# Designing a minibinder against a BON domain protein

The target is a BON domain-containing protein from a Leptospiraceae bacterium.

Target sequence: MRSPADILPIRSKNRIARRYILLPGVLLILFGTLPGCRTNQTLGAQFDDTAISTSIRTKFLQDSNIGTLQVKVATDEGEVYLIGRVETRAASLQAELYARDTEGVWSVINDIDVGAFNGDLSVTDDSIQKALEARILRDPDLPSLNIDVIVHEGKVFLIGRVRSERERSIAETLAGEMEGVRQVTNYLKAGQRLDPDNV

The starting design is a 74-residue minibinder: MERELLFVINYDTPDGEPKLDIYDGNDLIAEGSARDQADVERIARELYGDDAEVEEAFDIPKYTIYAVTFEDDQ

This is the structural model for those sequences.
Amino acid sequence: MRSPADILPIRSKNRIARRYILLPGVLLILFGTLPGCRTNQTLGAQFDDTAISTSIRTKFLQDSNIGTLQVKVATDEGEVYLIGRVETRAASLQAELYARDTEGVWSVINDIDVGAFNGDLSVTDDSIQKALEARILRDPDLPSLNIDVIVHEGKVFLIGRVRSERERSIAETLAGEMEGVRQVTNYLKAGQRLDPDNV
Amino acid sequence: MERELLFVINYDTPDGEPKLDIYDGNDLIAEGSARDQADVERIARELYGDDAEVEEAFDIPKYTIYAVTFEDDQ
Repeated sequence: MRSPADILPIRSKNRIARRYILLPGVLLILFGTLPGCRTNQTLGAQFDDTAISTSIRTKFLQDSNIGTLQVKVATDEGEVYLIGRVETRAASLQAELYARDTEGVWSVINDIDVGAFNGDLSVTDDSIQKALEARILRDPDLPSLNIDVIVHEGKVFLIGRVRSERERSIAETLAGEMEGVRQVTNYLKAGQRLDPDNV
Repeated sequence: MERELLFVINYDTPDGEPKLDIYDGNDLIAEGSARDQADVERIARELYGDDAEVEEAFDIPKYTIYAVTFEDDQ
């Protein structure tokens, strides 16, 4: 039987190290990594990813501590991706909490970097993003309408859905070939999009 | 070496009782109960010593985020 209060154990010399062992399994259950195996419980409703992203961005605008230019938001079927840079870990968590508290959101992937804003302008990122979007649009093997591209500090994030692992790999290869790309993070999902008519 | 943890009070809970979540970076490492900054300060000192410093970082709807810093001997 666990402690009645679930209060943090008093291990003053080794502070919290034991708690890591006890909590990781609970965290996995509580943070809904398991719902990734669930079919959508909203089968009678469509995800409104644009409205979700807009609502999250609006919350960021209403809070002077998070600039919309510094944290980019992408949403794919209610799963939100946060990408950018903030100066503190508290600001990163703040952005994540805003996203989690938005109607329609069932999962948040927080990929915000923490550290001082170094003055490397986003002009190069914007050029990479536009070039990659154009390349994806021209590729007959890729569903360009289903692929969102975010570029941040030379890192490319691919978000959305493709029909197969082959298409997923093609998009990643194209992103890696772009001049100025330092890293590719491929969040593309291979398979059928959630569609109430196609369950 | 100085460490920073984030203590987050969630005021919007099913039973109406504020909950405390403690983060190390993005990892939730502990859960408990706290109602305000005084509770956070007491808990931080119990867990990390009297030199633990608590600063309110953000106060947003449903949550208050505290930065807790202390010297980590391990």

The site is a helical stretch of the target from Arg89 to Asp101, with the loop residues Asp63 and Asn65 alongside. Every structure and binding effect here is a computed prediction, and nothing has been measured. At each step, a script changes the best design so far and the variant is compared with it.

## The strands facing target Arg89 to Leu93

The first step is Ile22→Met + Asp24→Trp + Ala57→Leu. Binder Ile22 and Asp24 sit in strand 2 without lasting target contacts, while Ala57 in strand 4 grazes target Ala90. Computed binding goes down, and the variant cannot be placed reliably. The added bulk may be hard to accommodate, but no single change can be blamed.

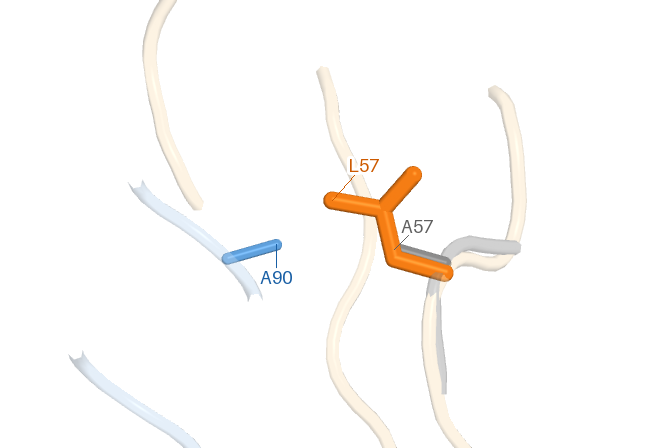
Ala57→Leu beside target Ala90, overlaid on the earlier pose, with the old side chain gray, the new one orange and target residues blue. Each close-up shows one of several predicted models, with close polar atoms joined by dashes; the text follows the consensus of the predictions, so the two can differ.

Next comes Glu4→Lys + Tyr23→Phe + Leu28→Lys. Binder Glu4, in strand 1, brushes target Arg89. Tyr23, in strand 2, lies against target Leu93 and hydrogen-bonds to Arg100, and Leu28, in strand 3, rests on target Phe31. The variant scores far below the start, with no dependable binding position. Each change could contribute: one puts positive charge near an arginine, another removes a hydrogen-bonding hydroxyl, and the last puts charge into a hydrophobic contact.

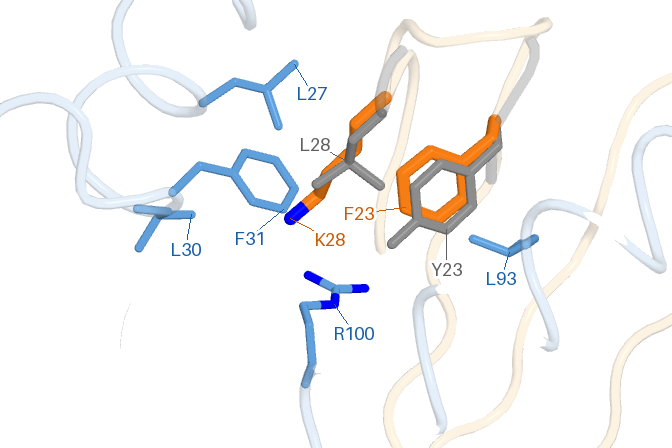
Tyr23→Phe and Leu28→Lys, with target Phe31, Leu93 and Arg100.

Glu4→His + Leu6→Phe alters the same light contact with target Arg89, along with a strand 1 leucine nestled against target Arg89, Ala90 and Leu93. The modelled interface deteriorates sharply, and the binder's placement becomes uncertain. Either change could be responsible.

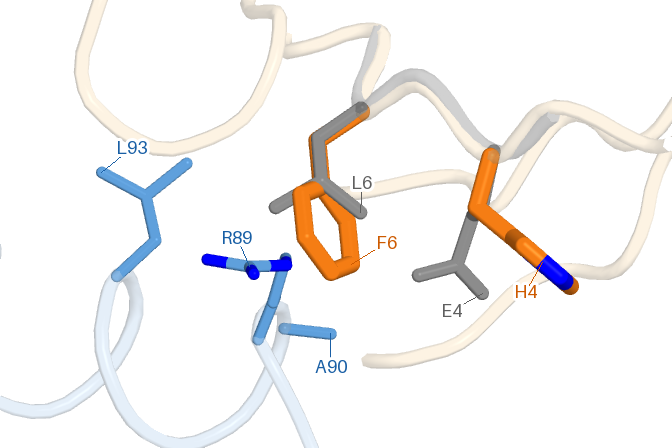
Leu6→Phe and Glu4→His, with target Arg89, Ala90 and Leu93.

Leu6→Phe alone tests that leucine's fit against the same target residues. It is predicted to bind worse, again without a trustworthy pose. Phenylalanine is hydrophobic too, so its larger, rigid ring is the likely problem. The steeper fall in the previous step suggests that Glu4→His adds a cost of its own.

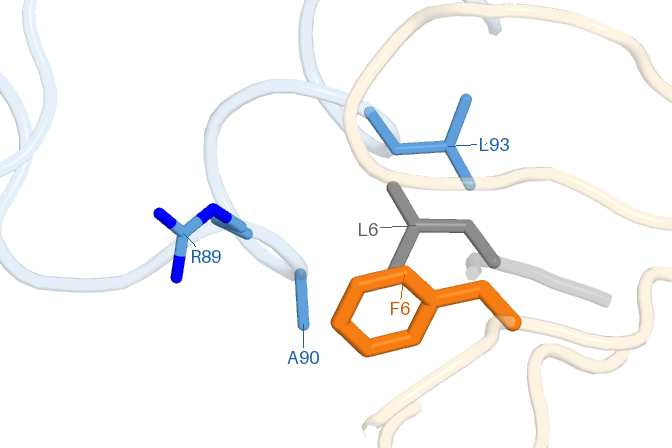
Leu6→Phe against target Arg89, Ala90 and Leu93.

## Around the rim of the interface

In Asn26→His + Asp27→Glu + Glu31→Arg, the binder's loop residue Asn26 starts out skimming target Ser92 and Asn110. In strand 3, Asp27 has no stable contact and Glu31 just reaches target Asp6 and Leu8. Computed binding goes up, and this becomes the best design so far.

The pose shifts. Binder Arg31 forms a backbone-to-backbone hydrogen bond with target Leu8 and leans on Ile10, His26 brushes target Glu96 and Asn110, and Glu27 stays free. Elsewhere, binder Asp24 gains a salt bridge to target Arg89, while binder Ile65 loses its contact with target Leu93. The new pairings plausibly outweigh that loss, though the credit belongs to the changes as a group.

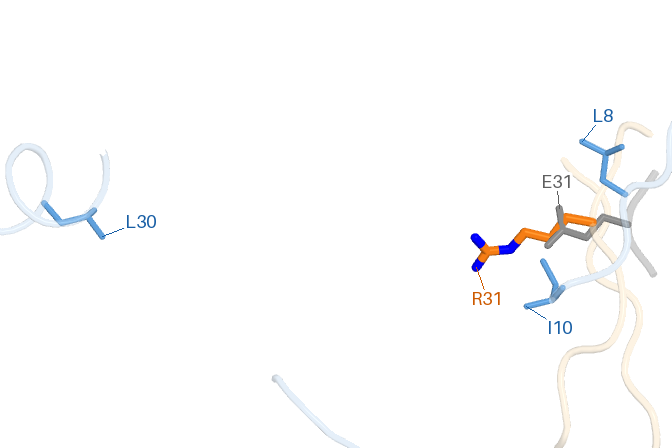
Glu31→Arg, with target Leu8, Ile10 and Leu30.

Glu4→Asp shortens the acidic side chain at the edge of target Arg89. The result is inferior by the score. Asp4 still grazes that arginine, but binder Leu28 and Arg31 leave target Ile10, and binder Ser33 loses a backbone hydrogen bond to target Asp6. Keeping the charge is apparently not enough, although the local contact does not explain these distant losses.

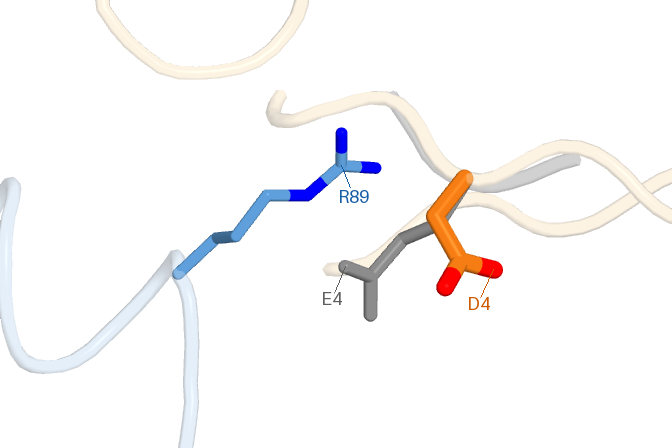
Glu4→Asp beside target Arg89.

Arg42→Gln neutralizes a residue on the binder's helix that lightly meets target Asp6. The modelled interface deteriorates. Gln42 has no lasting partner, binder Ile22 parts from target Ile7, and the backbone bond between binder Ser33 and target Asp6 disappears. The arginine's charge may help hold this end of the target nearby.

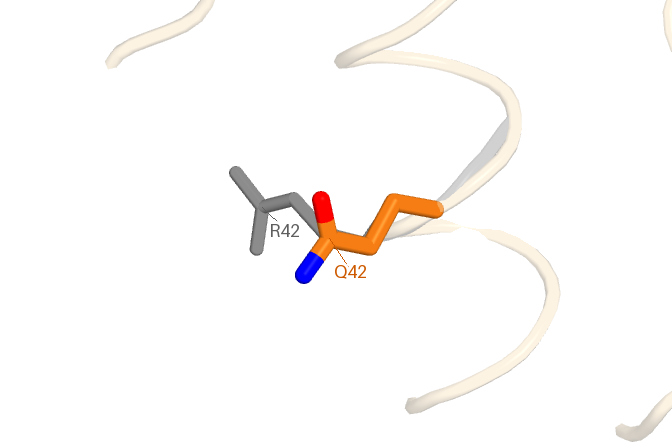
Arg42→Gln, with no target residue close enough to be drawn.

Gly32→Asp + Ser33→Ala acts where strand 3 runs into a loop. Binder Gly32 skims target Asp6 and Ile7, and Ser33 makes the backbone bond to Asp6. The pair scores above the best design so far and is carried forward. Yet Asp32 only brushes target Ile7, Ala33 holds nothing, and binder Ile22 and Ile43 both come away from Ile7. The contacts do not explain the gain, but they suggest that gripping the target's N-terminus here is dispensable.

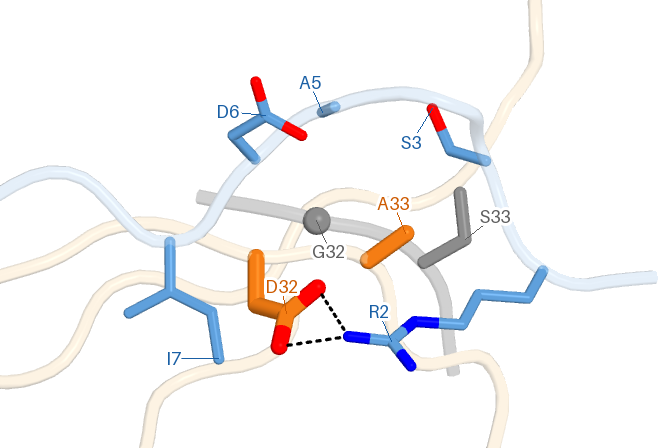
Gly32→Asp and Ser33→Ala near target Arg2, Ser3, Ala5, Asp6 and Ile7.

## Strand 1 and the nearby loops

Val8→Ile adds a methyl group to a binder residue in light contact with target Leu93 and Leu97. Computed binding drops steeply, and no reliable pose emerges. An extra carbon might seem a good way to tighten a loose hydrophobic contact, but this position seems particular about shape.

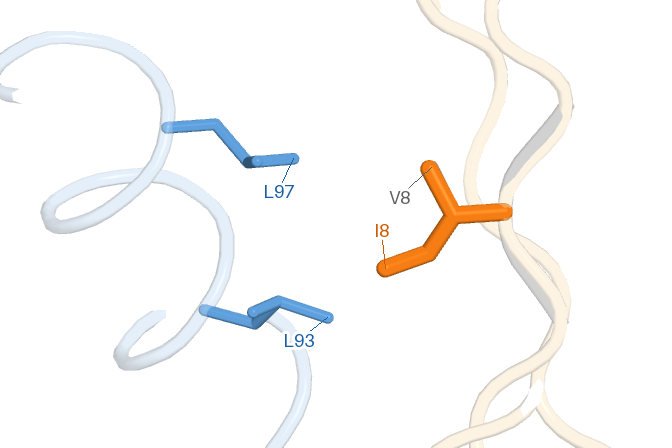
Val8→Ile, with target Leu93 and Leu97.

Asp12→Tyr replaces a binder loop residue that has a backbone hydrogen bond to target Arg19 but also sits near the like-charged target Asp101. The variant is predicted to bind worse. The pose moves and Tyr12 finds no regular partner, so any relief from repulsion probably fails to repay the lost bond.

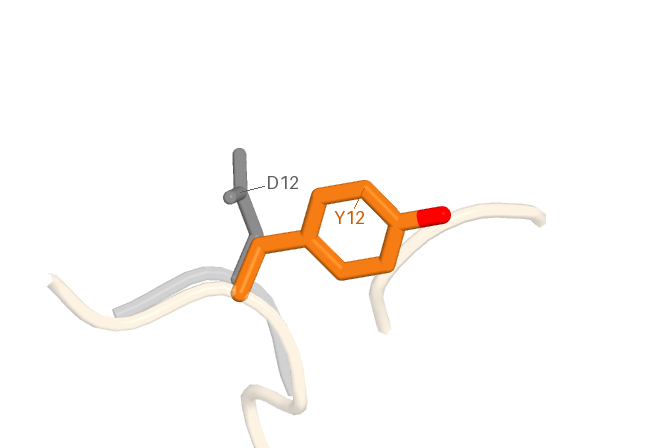
Asp12→Tyr, with no target residue near enough to show.

The next step is Glu4→Arg + Val8→Ala + Ala33→Ile. Binder Glu4 borders target Arg89, Val8 grazes target Leu93 and Leu97, and Ala33 is free of the target. This combination is far inferior by the score, and its placement is unresolved. Arg4 could repel the target's arginine, and Ala8 may be too short to reach the leucines, but neither effect is isolated.

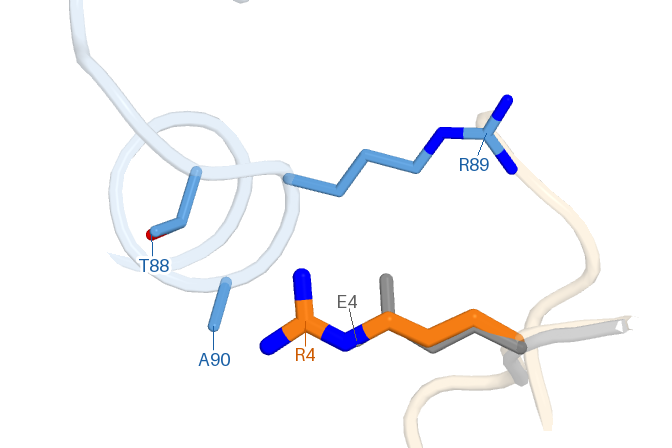
Glu4→Arg, with target Thr88, Arg89 and Ala90.

Leu6→Gln + Asp32→Ser swaps the binder leucine seated on target Arg89, Ala90 and Leu93, plus an aspartate that just reaches target Ile7. The modelled interface deteriorates badly, leaving no convincing pose. A polar amide in a hydrophobic contact is the likelier culprit, though Ser32 may share the blame. Together with the phenylalanine result, this suggests that position 6 needs both leucine's shape and its nonpolar character.

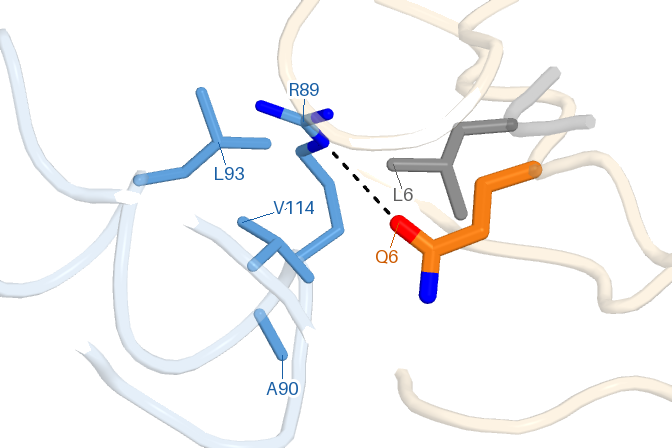
Leu6→Gln among target Arg89, Ala90, Leu93 and Val114.

## Facing target Gln94 to Asp101

Arg35→Phe + Ile60→Lys + Ile65→Val combines a binder loop residue that has no steady contact with two interface isoleucines. Ile60, in strand 4, rests on target Gln94 and Tyr98, and Ile65, in strand 5, on target Gln94 and Leu97. The variant is predicted to bind much worse and cannot be positioned with confidence. Charging one isoleucine position and trimming the other probably weakens the hydrophobic cover over the helix, though Phe35 may also matter.

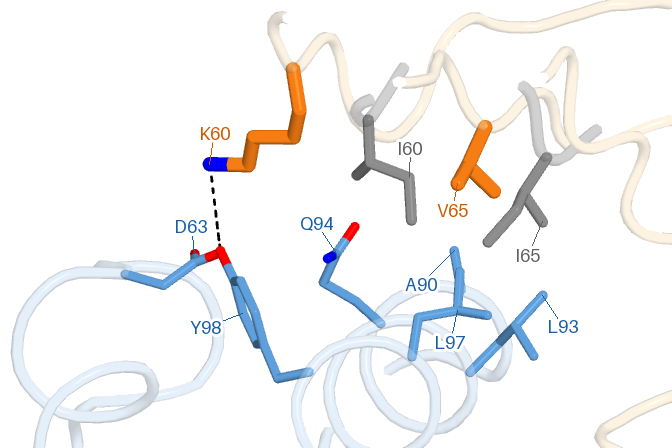
Ile60→Lys and Ile65→Val, with target Leu93, Gln94, Leu97 and Tyr98.

Lys62→Glu reverses the charge of a binder loop residue that lies against target Asp101 and forms a salt bridge with it. Computed binding goes down. Glu62 loses contact and the pose shifts, pulling binder Ile60 off target Gln94 and Tyr98, and binder Ile65 off target Leu97. Binder His26 settles on target Asn110 and binder Tyr63 gains a hydrogen bond to target Gln94, but these seem too little to offset turning an attraction into a repulsion.

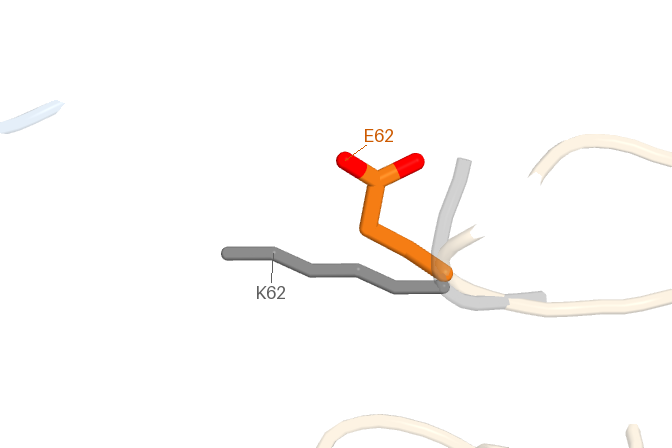
Lys62→Glu, with no target residue within drawing distance.

Pro61→Leu changes the neighboring loop residue, which brushes target Tyr98. It scores far below the best design so far. Leu61 makes no lasting contact, the binder shifts, and its Ile65 leaves target Leu97. Proline restricts the backbone, so it may matter mainly by holding the loop and its neighbors in shape.

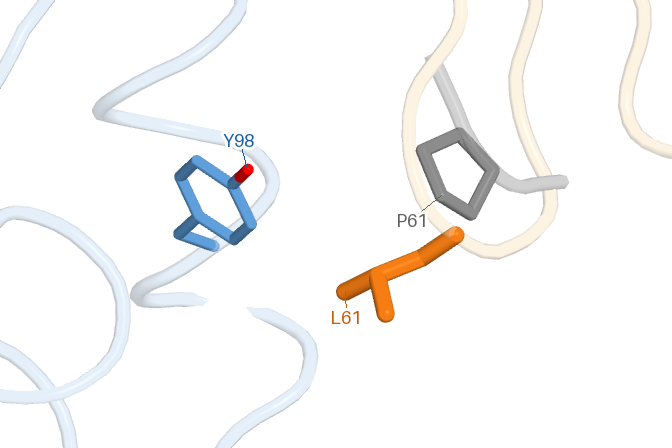
Pro61→Leu beside target Tyr98.

Tyr63→Trp enlarges an aromatic residue in binder strand 5 that rests on target Leu97. The modelled interface improves, and the change is kept. Trp63 spreads across target Gln94, Leu97, Tyr98 and Asp101, and hydrogen-bonds to Gln94. As the pose adjusts, binder Val8 closes onto target Leu97 and binder Ile65 regains target Leu93, while binder Ile60 releases target Gln94. The indole likely suits this mixed surface because it combines a broad nonpolar face with a hydrogen-bond donor.

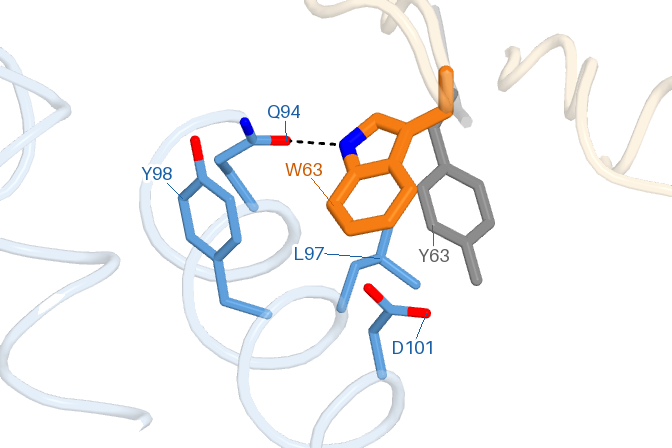
Tyr63→Trp, with target Gln94, Leu97, Tyr98 and Asp101.

## The loop beside target Arg89

Gly25→Glu adds an acidic side chain where the binder skims target Arg89 and Leu93. Computed binding is about the same, and the change is not kept. In a shifted pose, Glu25 lies against target Arg89 and binder His26 hydrogen-bonds to target Ser92 and Glu96, but binder Asp24 loses its salt bridge to Arg89. The gains and the loss appear to cancel.

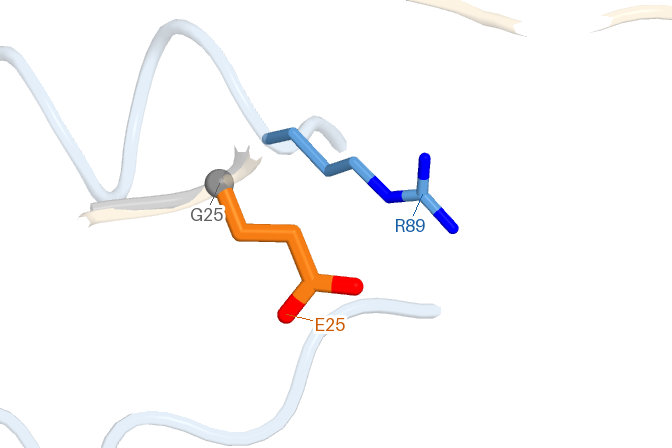
Gly25→Glu beside target Arg89.

## What this target wants

The best design overall carries Asn26→His + Asp27→Glu + Glu31→Arg + Gly32→Asp + Ser33→Ala + Tyr63→Trp. It is predicted to bind far better than the start, and its interface is modelled with confidence.

Final sequence: MERELLFVINYDTPDGEPKLDIYDGHELIARDAARDQADVERIARELYGDDAEVEEAFDIPKWTIYAVTFEDDQ

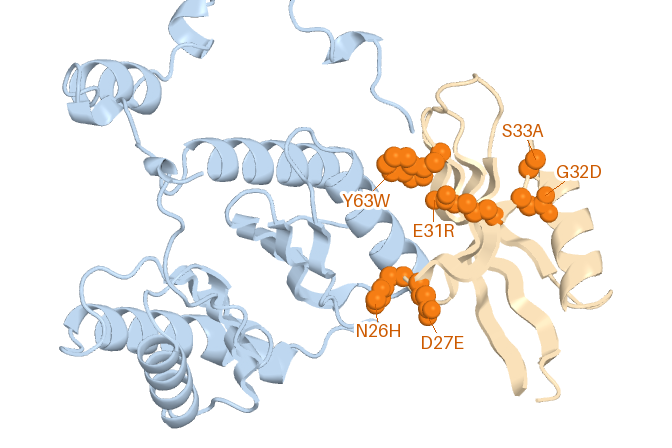
The final complex, with the target pale blue, the binder pale orange and side chains that differ from the start as orange spheres.

The predictions favor a closely fitted hydrophobic surface along the target's helix. Binder Leu6 covers target Arg89, Ala90 and Leu93, while binder Val8, Ile60 and Ile65 share target Leu93, Gln94, Leu97 and Tyr98. Aromatic residues complete the surface: binder Tyr23 sits on target Leu93, and Phe58, never varied here, spans target Asp63, Asn65, Ala90, Ala91 and Gln94. At binder position 63, tryptophan is preferred to tyrosine, with wider coverage and a hydrogen bond to target Gln94.

At the ends of this patch, the predictions favor complementary charges, with binder Asp24 opposite target Arg89 and binder Lys62 opposite target Asp101. Glutamate remains the preferred residue at binder position 4, where the final contact is a backbone hydrogen bond to target Arg89. Binder Pro61, Asp12 and Arg42 are also worth keeping, despite having no firm contacts in the final model.

The changes to avoid are extra bulk at binder positions 6 and 8, a negative charge at 62 and leucine in place of proline at 61. Polar or charged replacements for binder Leu6 and Ile60, and positive charge at position 4, also look unfavorable, though that evidence comes only from combined changes.